Mutating a minibinder against a PucR helix-turn-helix domain

The starting design is an 83-residue minibinder with three helices. It lays the first two across the mostly helical surface of its target, a PucR C-terminal helix-turn-helix domain-containing protein from an unclassified Nocardioides. Every structure and binding effect described here is a computed prediction, not a measurement.

Target sequence: MTTAPVDEADSPVGLALEGTLHSEVHARLHEILGDIDPQRLELAADALVALFTGWHGAASQLAGDELLDAVRHYRDDEWLAACPLSQVGDGDLATRLRVVRRLIRDQVDACFGTSPSERLLHATFVRGYFDAAGHQLAHRDLHMSRSTYYRMLRRGRARLLAVTGPAL

Starting design: SKEEAELAFILQIVPKFLPLGDKMYPETEGVVEKYFGGEDPKKVQKAIDDLHKKFKDKLILVVAGYLTPSLSKIFLKEIAKHQ

Folding the sequences together gives this model.
Amino acid sequence: MTTAPVDEADSPVGLALEGTLHSEVHARLHEILGDIDPQRLELAADALVALFTGWHGAASQLAGDELLDAVRHYRDDEWLAACPLSQVGDGDLATRLRVVRRLIRDQVDACFGTSPSERLLHATFVRGYFDAAGHQLAHRDLHMSRSTYYRMLRRGRARLLAVTGPAL
Amino acid sequence: SKEEAELAFILQIVPKFLPLGDKMYPETEGVVEKYFGGEDPKKVQKAIDDLHKKFKDKLILVVAGYLTPSLSKIFLKEIAKHQ
């Protein structure tokens, strides 16, 4: 059995970003510094891209951590009511929670692409976190083993941390 | 309203980026000096400044790209207040 493609755990946004960034950095260094040993330019560009990759991962985790906390408590009225997100806006608590849940859902939907593997990952994530059925029923309804289901949830959570982002 | 919730979300996360941004310049400087410290000092300084700006601008756009269009707009607006 072939391994399923590691959905952008392979990070097509990250890989495409790195390739484009490397070319831009290399070209800019060459333009500014002039004729430098090509190997030094290549090594420097590699090192600078590695720096950016680290900053990108850290920034993505900061934004994704906030969203992931909300996702994990999507059906928890008490947690959401205490959440700063629910304390803005008009209307009674039930109305405010509906708005917050819509915001959470919309942001999650934006994190996944449209390929068949992305759609499956997205559907798995939605079924696991947003539907009332719970994990036991969700993996059964999706016709997945428990191990495959939890692996897909882990991949979905990683996408929200922006490490793998939607394909560009 | 949805807009108020979106702003609240962005205001919770923007300050968490500030320490990350503060370290980008010295880390860029460190790498450029490592590989090019013996070159013309004016060119080396230009490379540091230019790359730092490019990296900062690109990081902001990449993070905005993971957000919905409305959150992205608010994020870019709020980040600009800290530049």
């Amino acid at each position: 059995m072939t391994t399923a493609p590691v959905d952008e755990a392979d990070s097509p946004v990250g890989l495409a970003l790195e390739g484009t960034l490397h070319s831009e950095v290399h070209a800019r260094l060459h333009e500014i510094l002039g004729d430098i040993d090509p190997q030094r330019l290549e090594l420097a560009a590699d090192a600078l891209v590695a720096l950016f990759t680290g900053w990108h991962g850290a920034a993505s985790q900061l934004a994704g951590d906030e969203l992931l906390d909300a996702v994990r408590h999507y059906r928890d009225d008490e947690w959401l009511a205490a959440c700063p997100l629910s304390q803005v806006g008009d209307g009674d608590l039930a109305t405010r929670l509906r708005v917050v849940r819509r915001l959470i859902r919309d942001q999650v939907d934006a994190c996944f692409g449209t390929s068949p593997s992305e759609r499956l990952l997205h559907a798995t994530f939605v079924r696991g976190y947003f539907d009332a059925a719970g994990h036991q029923l969700a993996h059964r309804d999706l016709h997945m083993s428990r191990s495959t289901y939890y692996r897909m949830l882990r991949r979905g959570r990683a996408r929200l941390l922006a490490v793998t982002g939607p394909a560009l | 309203s949805k807009e108020e919730a979106e702003l609240a979300f962005i205001l919770q996360i923007v300050p968490k980026f500030l320490p990350l941004g503060d370290k980008m310049y010295p880390e860029t400087e460190g790498v450029v000096e490592k590989y090019f410290g013996g070159e013309d000092p004016k060119k080396v300084q230009k490379a540091i400044d230019d790359l730092h700006k490019k990296f900062k601008d690109k990081l902001i756009l990449v993070v905005a790209g993971y957000l919905t269009p409305s959150l992205s707009k608010i994020f870019l607006k709020e980040i600009a207040k800290h530049q």

Binder helix 1 begins beside target L85 and V88, crosses target W55, and ends with F36 among target L29, L33, I36, L41 and A44. Helix 2 runs back over target V25, L21 and F52. Binder K16, E39, D50 and K58 form salt bridges with target E66, R40, R28 and E24, respectively. Each step mutates the working design, meaning the best so far, and is compared with it. Mutations always refer to the binder.

1. K16H and L20A make the modelled interaction much weaker. Binder K16 pairs with target E66, while binder L20 covers target W55, A58 and A59. A mostly neutral histidine and a small alanine probably sacrifice both charge pairing and hydrophobic cover, but the variant has no reliable pose in which to check.

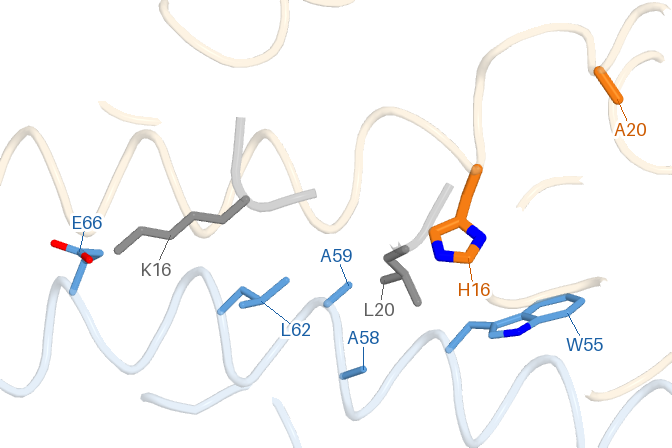
K16H and L20A overlaid on the earlier pose near target W55, A59 and E66, with old side chains gray, new ones orange and target residues blue. Here and below, any dashes link polar atoms that lie close in one sampled model; some don't hold up in repeat predictions, and the text doesn't count them.

2. With F9A and F17T, the modelled interaction weakens sharply. The original phenylalanines rest against target L85 and A59, respectively. Losing these large rings plausibly strips helix 1 of nonpolar contact, although the variant cannot be placed with confidence.

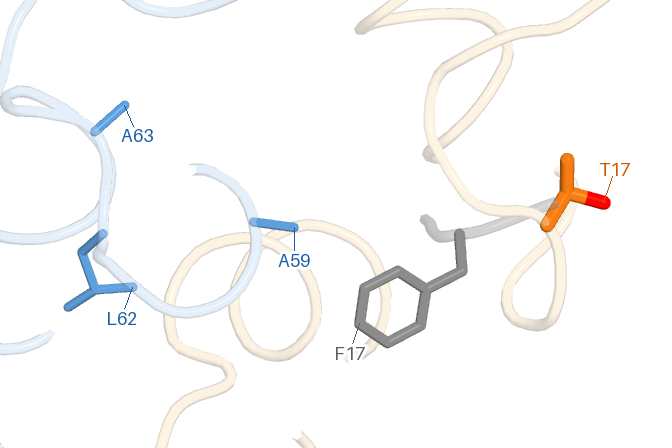
F17T beside target A59, L62 and A63.

3. A47Q, L59I and Y66F give a far weaker modelled interaction. In the working design, A47 meets target I32, L59 lies against target F52, W55 and H56, and the Y66 backbone hydrogen-bonds to target Q107. A longer polar residue at 47 or altered branching at 59 might fit poorly, but the new pose is too uncertain to tell.

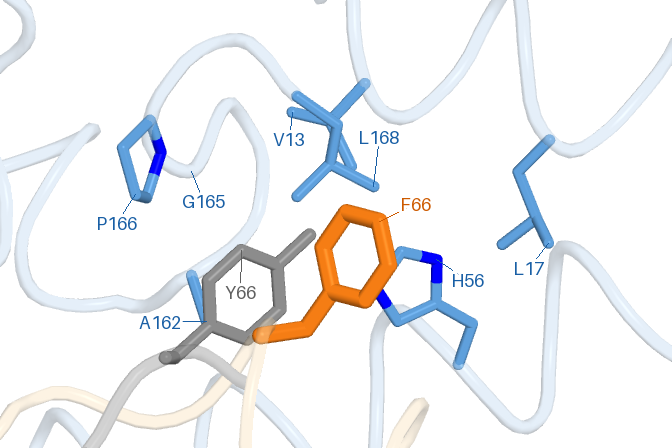
Y66F overlaid on the earlier pose near target H56, A162 and P166.

4. Combining E6K, F9M and F36L greatly weakens the modelled interaction. Binder E6 touches target L103, binder F9 touches target L85, and binder F36 occupies the hydrophobic patch around target L29 and L41. No dependable pose emerges, and the charge reversal cannot be separated from the loss of the rings. The starting design remains the working design.

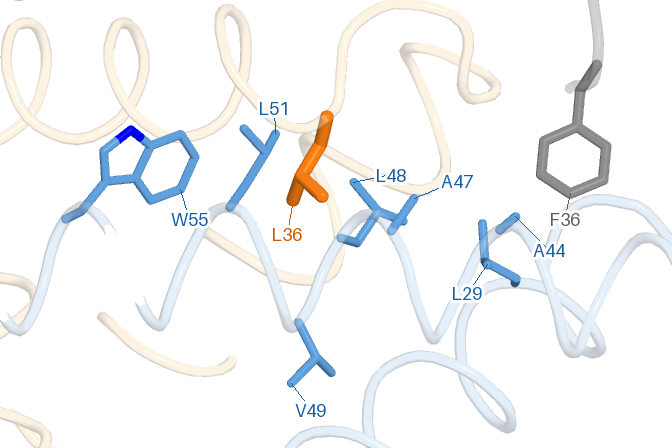
F36L overlaid on the earlier pose near target L29, A44 and L48.

5. K54F and F55L make the modelled interaction stronger. Where K54 only grazes target E24, F54 lies against target L21, E24, V25 and R28. The smaller L55 gives up target V25 but keeps L21, L48, F52 and W55. Moving the ring along by one position seems to cover this patch more fully, and both mutations are carried forward.

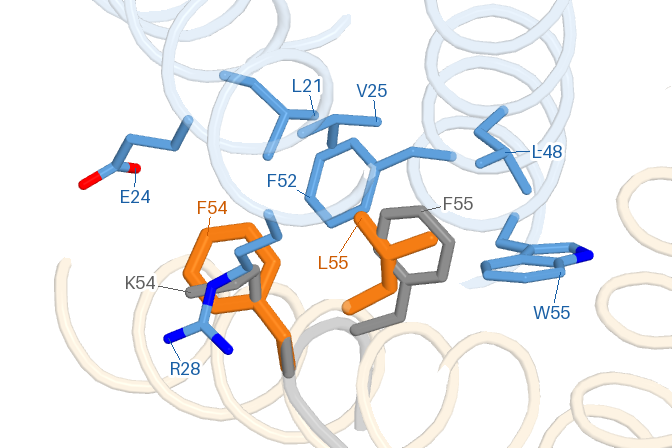
K54F and F55L among target L21, V25, R28 and F52.

6. After A5V, F54K and Y66S, the modelled interaction is much weaker. Restoring lysine removes the ring that covers target L21 and V25, a plausible cost. Serine also lacks the bulk of binder Y66, which touches target V163. Without a trustworthy pose, the cause stays open.

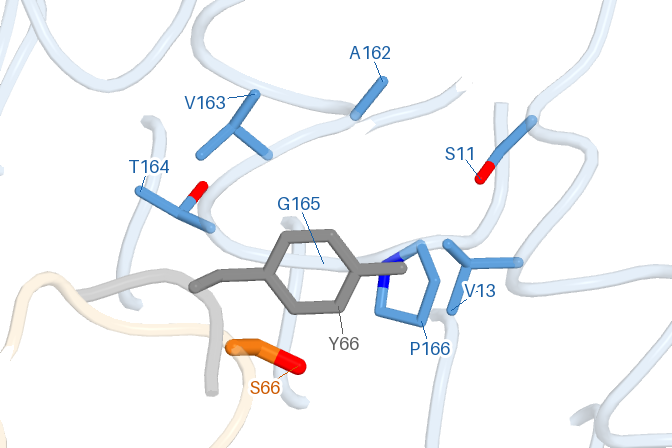
Y66S overlaid on the earlier pose near target A162, V163 and T164.

7. A5V, T28I and I79M leave the modelled interaction about the same. Marginal contacts become closer ones, with V5 against target V88 and V99, and I28 against target L48 and W55. Position 79 makes no lasting target contact. Binder E4 loses its hydrogen bond to the target G89 backbone, perhaps offsetting the added packing. Nothing is kept.

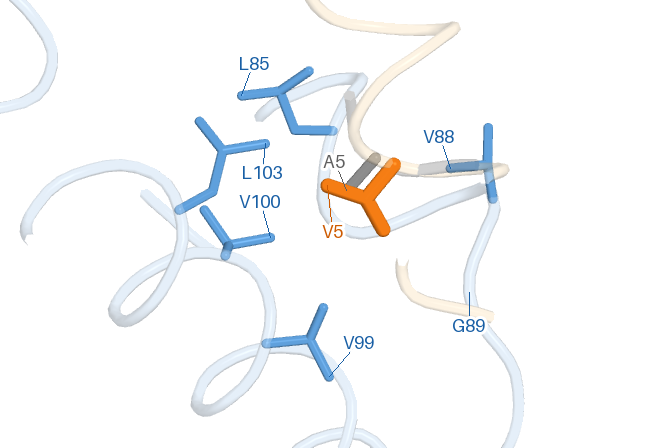
A5V facing target V88, V99 and L103.

8. With A5V, E27D and Y66K, the modelled interaction becomes far weaker. Binder E27 hydrogen-bonds to target W55 and touches target L51. Aspartate, one carbon shorter, loses the bond and most of that contact. This may outweigh the new hydrogen bonds from K66 to the backbone of target A162 and V163, though the lysine could itself be costly.

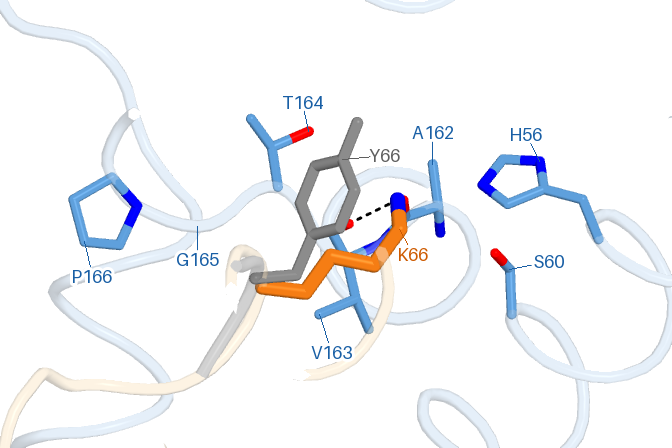
Y66K near target A162, V163 and T164.

9. A5V, T28I and Y66T strengthen the modelled interaction. Binder V5 nestles against target V88, V99 and V100, and I28 again meets target L48 and W55. Binder T66 trades target V163 for S60 while keeping its backbone hydrogen bond to target Q107. Since A5V and T28I bring no gain alongside I79M in step 7, the fit of the compact threonine is the likeliest difference. All three mutations join the working design.

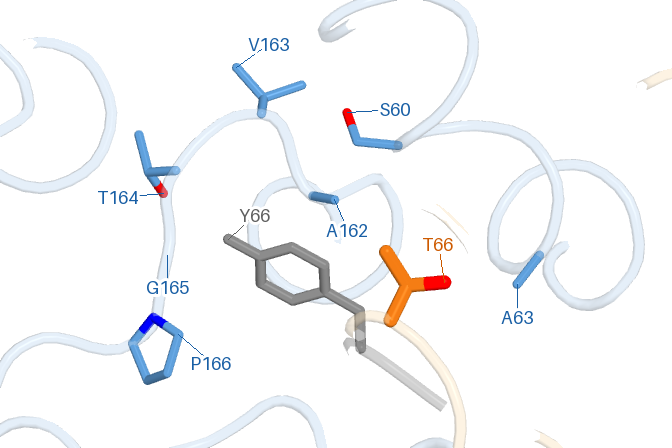
Y66T beside target S60, A63 and V163.

10. E6A, M24I and L51Y weaken the modelled interaction severely. Binder L51 touches target L29, whereas tyrosine also reaches target V25, R28 and L48 and hydrogen-bonds to the target backbone. However, binder D50 loses its salt bridge to target R28, so the larger ring may disturb its neighbours. Binder A6 also largely lets go of target L103, while I24 stays on target W55.

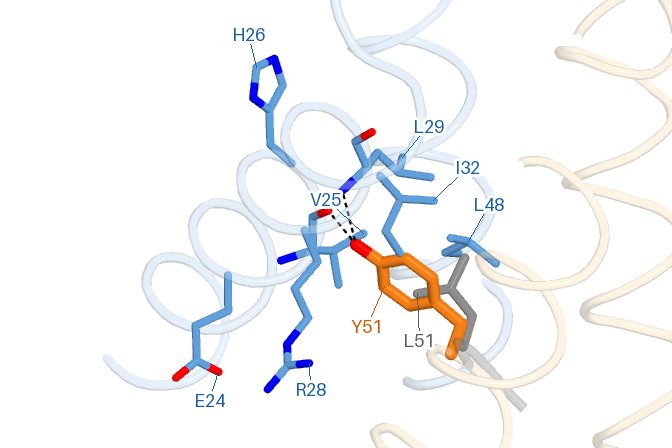
L51Y among target V25, R28, L29 and L48.

11. Under E4A and L76F, the modelled interaction is essentially unchanged. Alanine removes a negative charge near target D90, but also the hydrogen bond to the target G89 backbone, and these effects may cancel. Position 76 has no persistent target contact with either side chain. Neither mutation is retained.

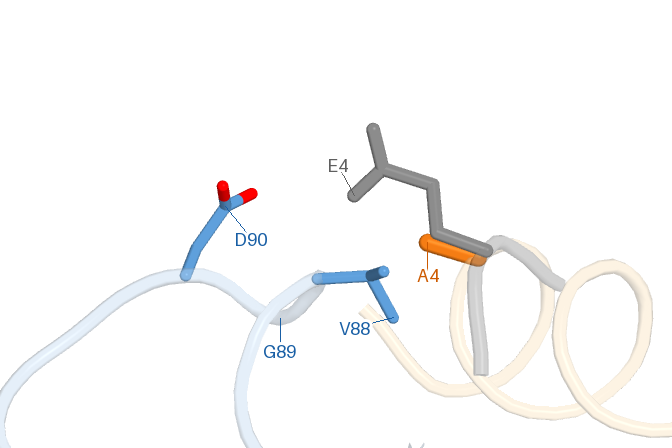
E4A beside target V88, G89 and D90.

12. K2Y, E4A and L76F hold the modelled interaction roughly level. Binder K2 only brushes target V99, whereas Y2 lies along target V99, R102 and L103 and hydrogen-bonds to target D106. Yet comparison with step 11 shows no clear benefit from tyrosine, perhaps because binder V5 leaves target V88 and binder T68 leaves target D106. The working design stands.

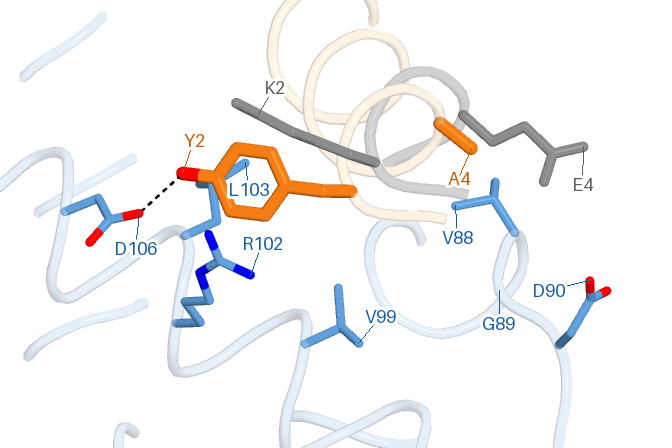
K2Y and E4A with target V88, V99, R102 and D106.

13. F36M, K43Y and L67I produce a much weaker modelled interaction. Methionine keeps part of the phenylalanine's patch but loses target L29 and A44, suggesting that a flexible chain fills it less well than a broad ring. Binder Y43 also makes poorer contact with target L33 than lysine does, while I67 settles against target Q107. No single mutation can be blamed.

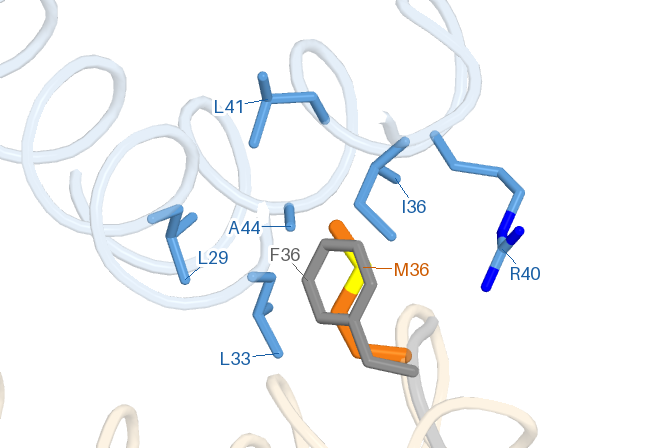
F36M among target L29, L33, L41 and A44.

14. With K2Y, P15K and K46A, the modelled interaction gets stronger. Binder Y2 repeats its contacts from step 12, position 15 has no stable target contact, and A46 mostly withdraws from target I32. Replacing proline may steady helix 1, and removing lysine may ease repulsion near target R28. Tyrosine brings no clear gain in step 12, so credit belongs to the combination, which is carried forward whole.

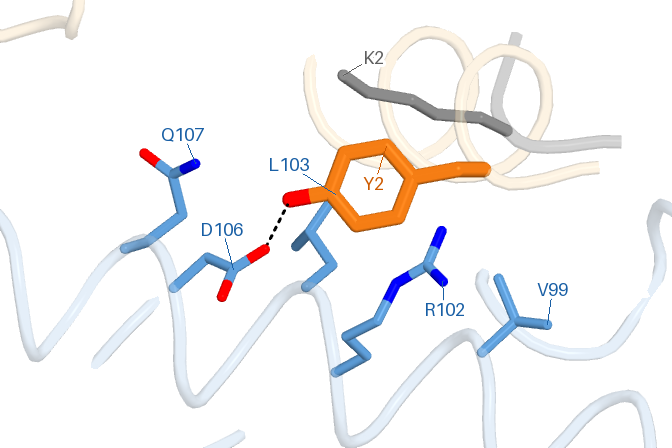
K2Y near target V99, R102, L103 and D106.

15. Y2W and L51H leave the modelled interaction far weaker. Tryptophan keeps the tyrosine's packing partners but loses its hydrogen bond to target D106. Histidine bonds to the target V25 backbone, yet puts a polar ring among target V25, L29 and L48. As in step 10, the added contacts may not repay the cost of burying polar atoms.

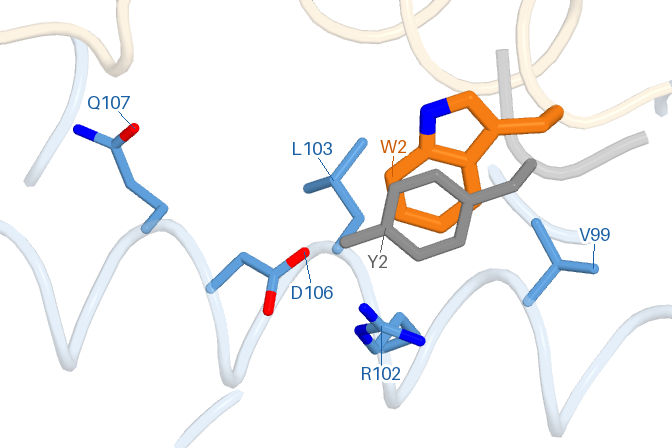
Y2W near target V99, R102, L103 and D106.

16. After K58L and T66I, the modelled interaction loses much of its strength. Leucine still touches target F52 but cannot form the lysine's salt bridge with target E24. Isoleucine, lacking the threonine's hydroxyl, shifts from target S60 to T164. Either loss of polarity could be responsible.

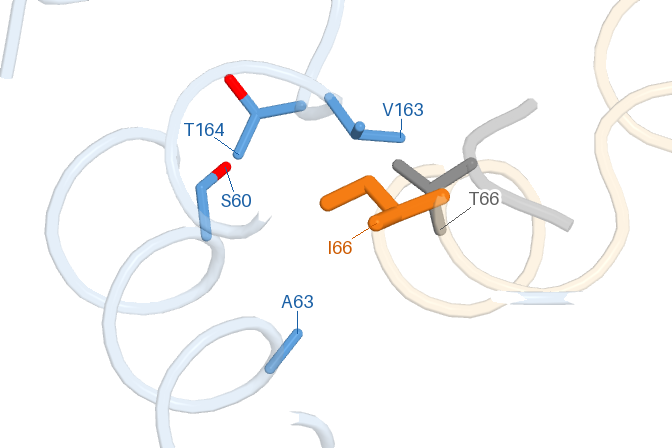
T66I beside target S60, V163 and T164.

17. Y2Q, V5A and T66K sharply weaken the modelled interaction. Binder Q2 and A5 only skim the surface around target V99 and L103, and the hydrogen bond to target D106 disappears. Binder K66 leaves target S60 and bonds to the backbone of target R159 and A162. These bonds apparently cannot make up for the packing lost.

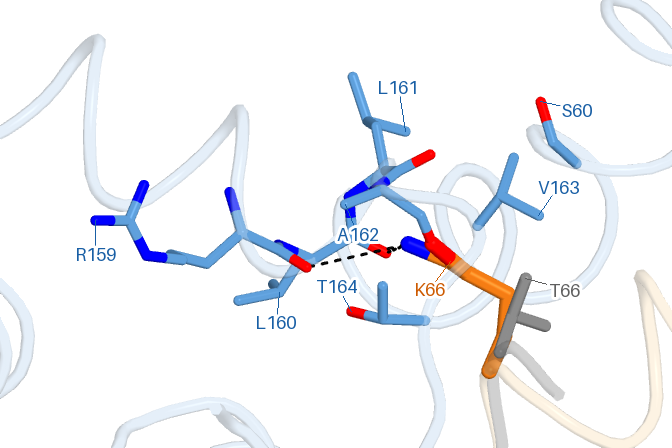
T66K near target S60, R159, A162 and V163.

18. A8V, A46T and V63A make little difference to the modelled interaction. Binder V8 adds target P84 to its contacts with target L85 and V88, and T46 regains target I32. Meanwhile, alanine at 63 nearly loses target A59. Small gains and losses seem to balance, and none of these mutations is kept.

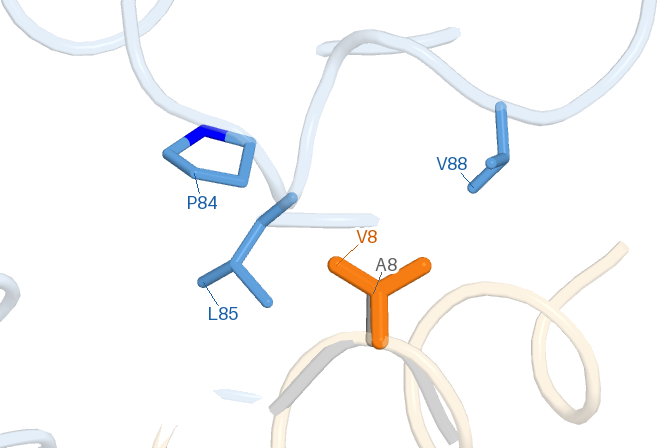
A8V facing target P84, L85 and V88.

The best design is the one from step 14, whose modelled interaction is far stronger than that of the starting design and whose interface is confidently predicted. It carries K2Y, A5V, P15K, T28I, K46A, K54F, F55L and Y66T.

Final design: SYEEVELAFILQIVKKFLPLGDKMYPEIEGVVEKYFGGEDPKKVQAAIDDLHKFLKDKLILVVAGTLTPSLSKIFLKEIAKHQ

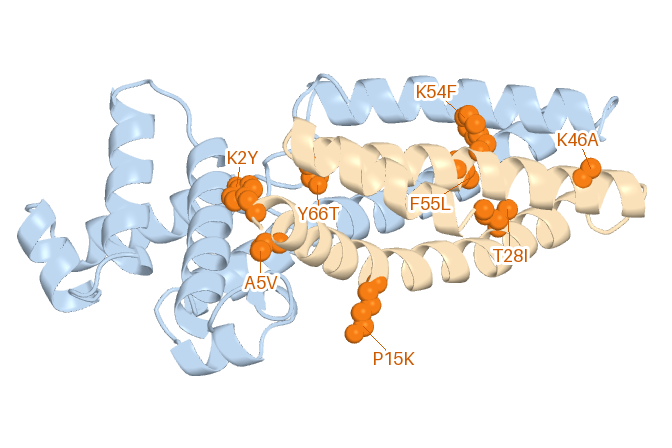
The final complex, with the target pale blue, the binder pale orange and side chains that differ from the start as orange spheres.

For this target, the predictions favor a long hydrophobic face spread over two helices. Phenylalanine suits binder position 36, against target L29, L33 and L41, and position 54, against target L21 and R28. Aliphatic side chains suit binder positions 28, 51, 55 and 59, over target L29, L48, F52 and W55. Along helix 1, the favored design keeps F9, F17 and L20 and sets Y2 and V5 against target V99 and L103.

The predictions also favor polar side chains with the right charge and reach: binder K16, D50 and K58 opposite target E66, R28 and E24, binder E27 at target W55, and a compact threonine at 66 beside target S60. They argue against shrinking the hydrophobic anchors of helix 1, breaking these polar pairs, putting polar rings at 51, or using lysine at 66. Because the mutations come in groups, these preferences are inferences, and extra contacts alone do not ensure stronger predicted binding.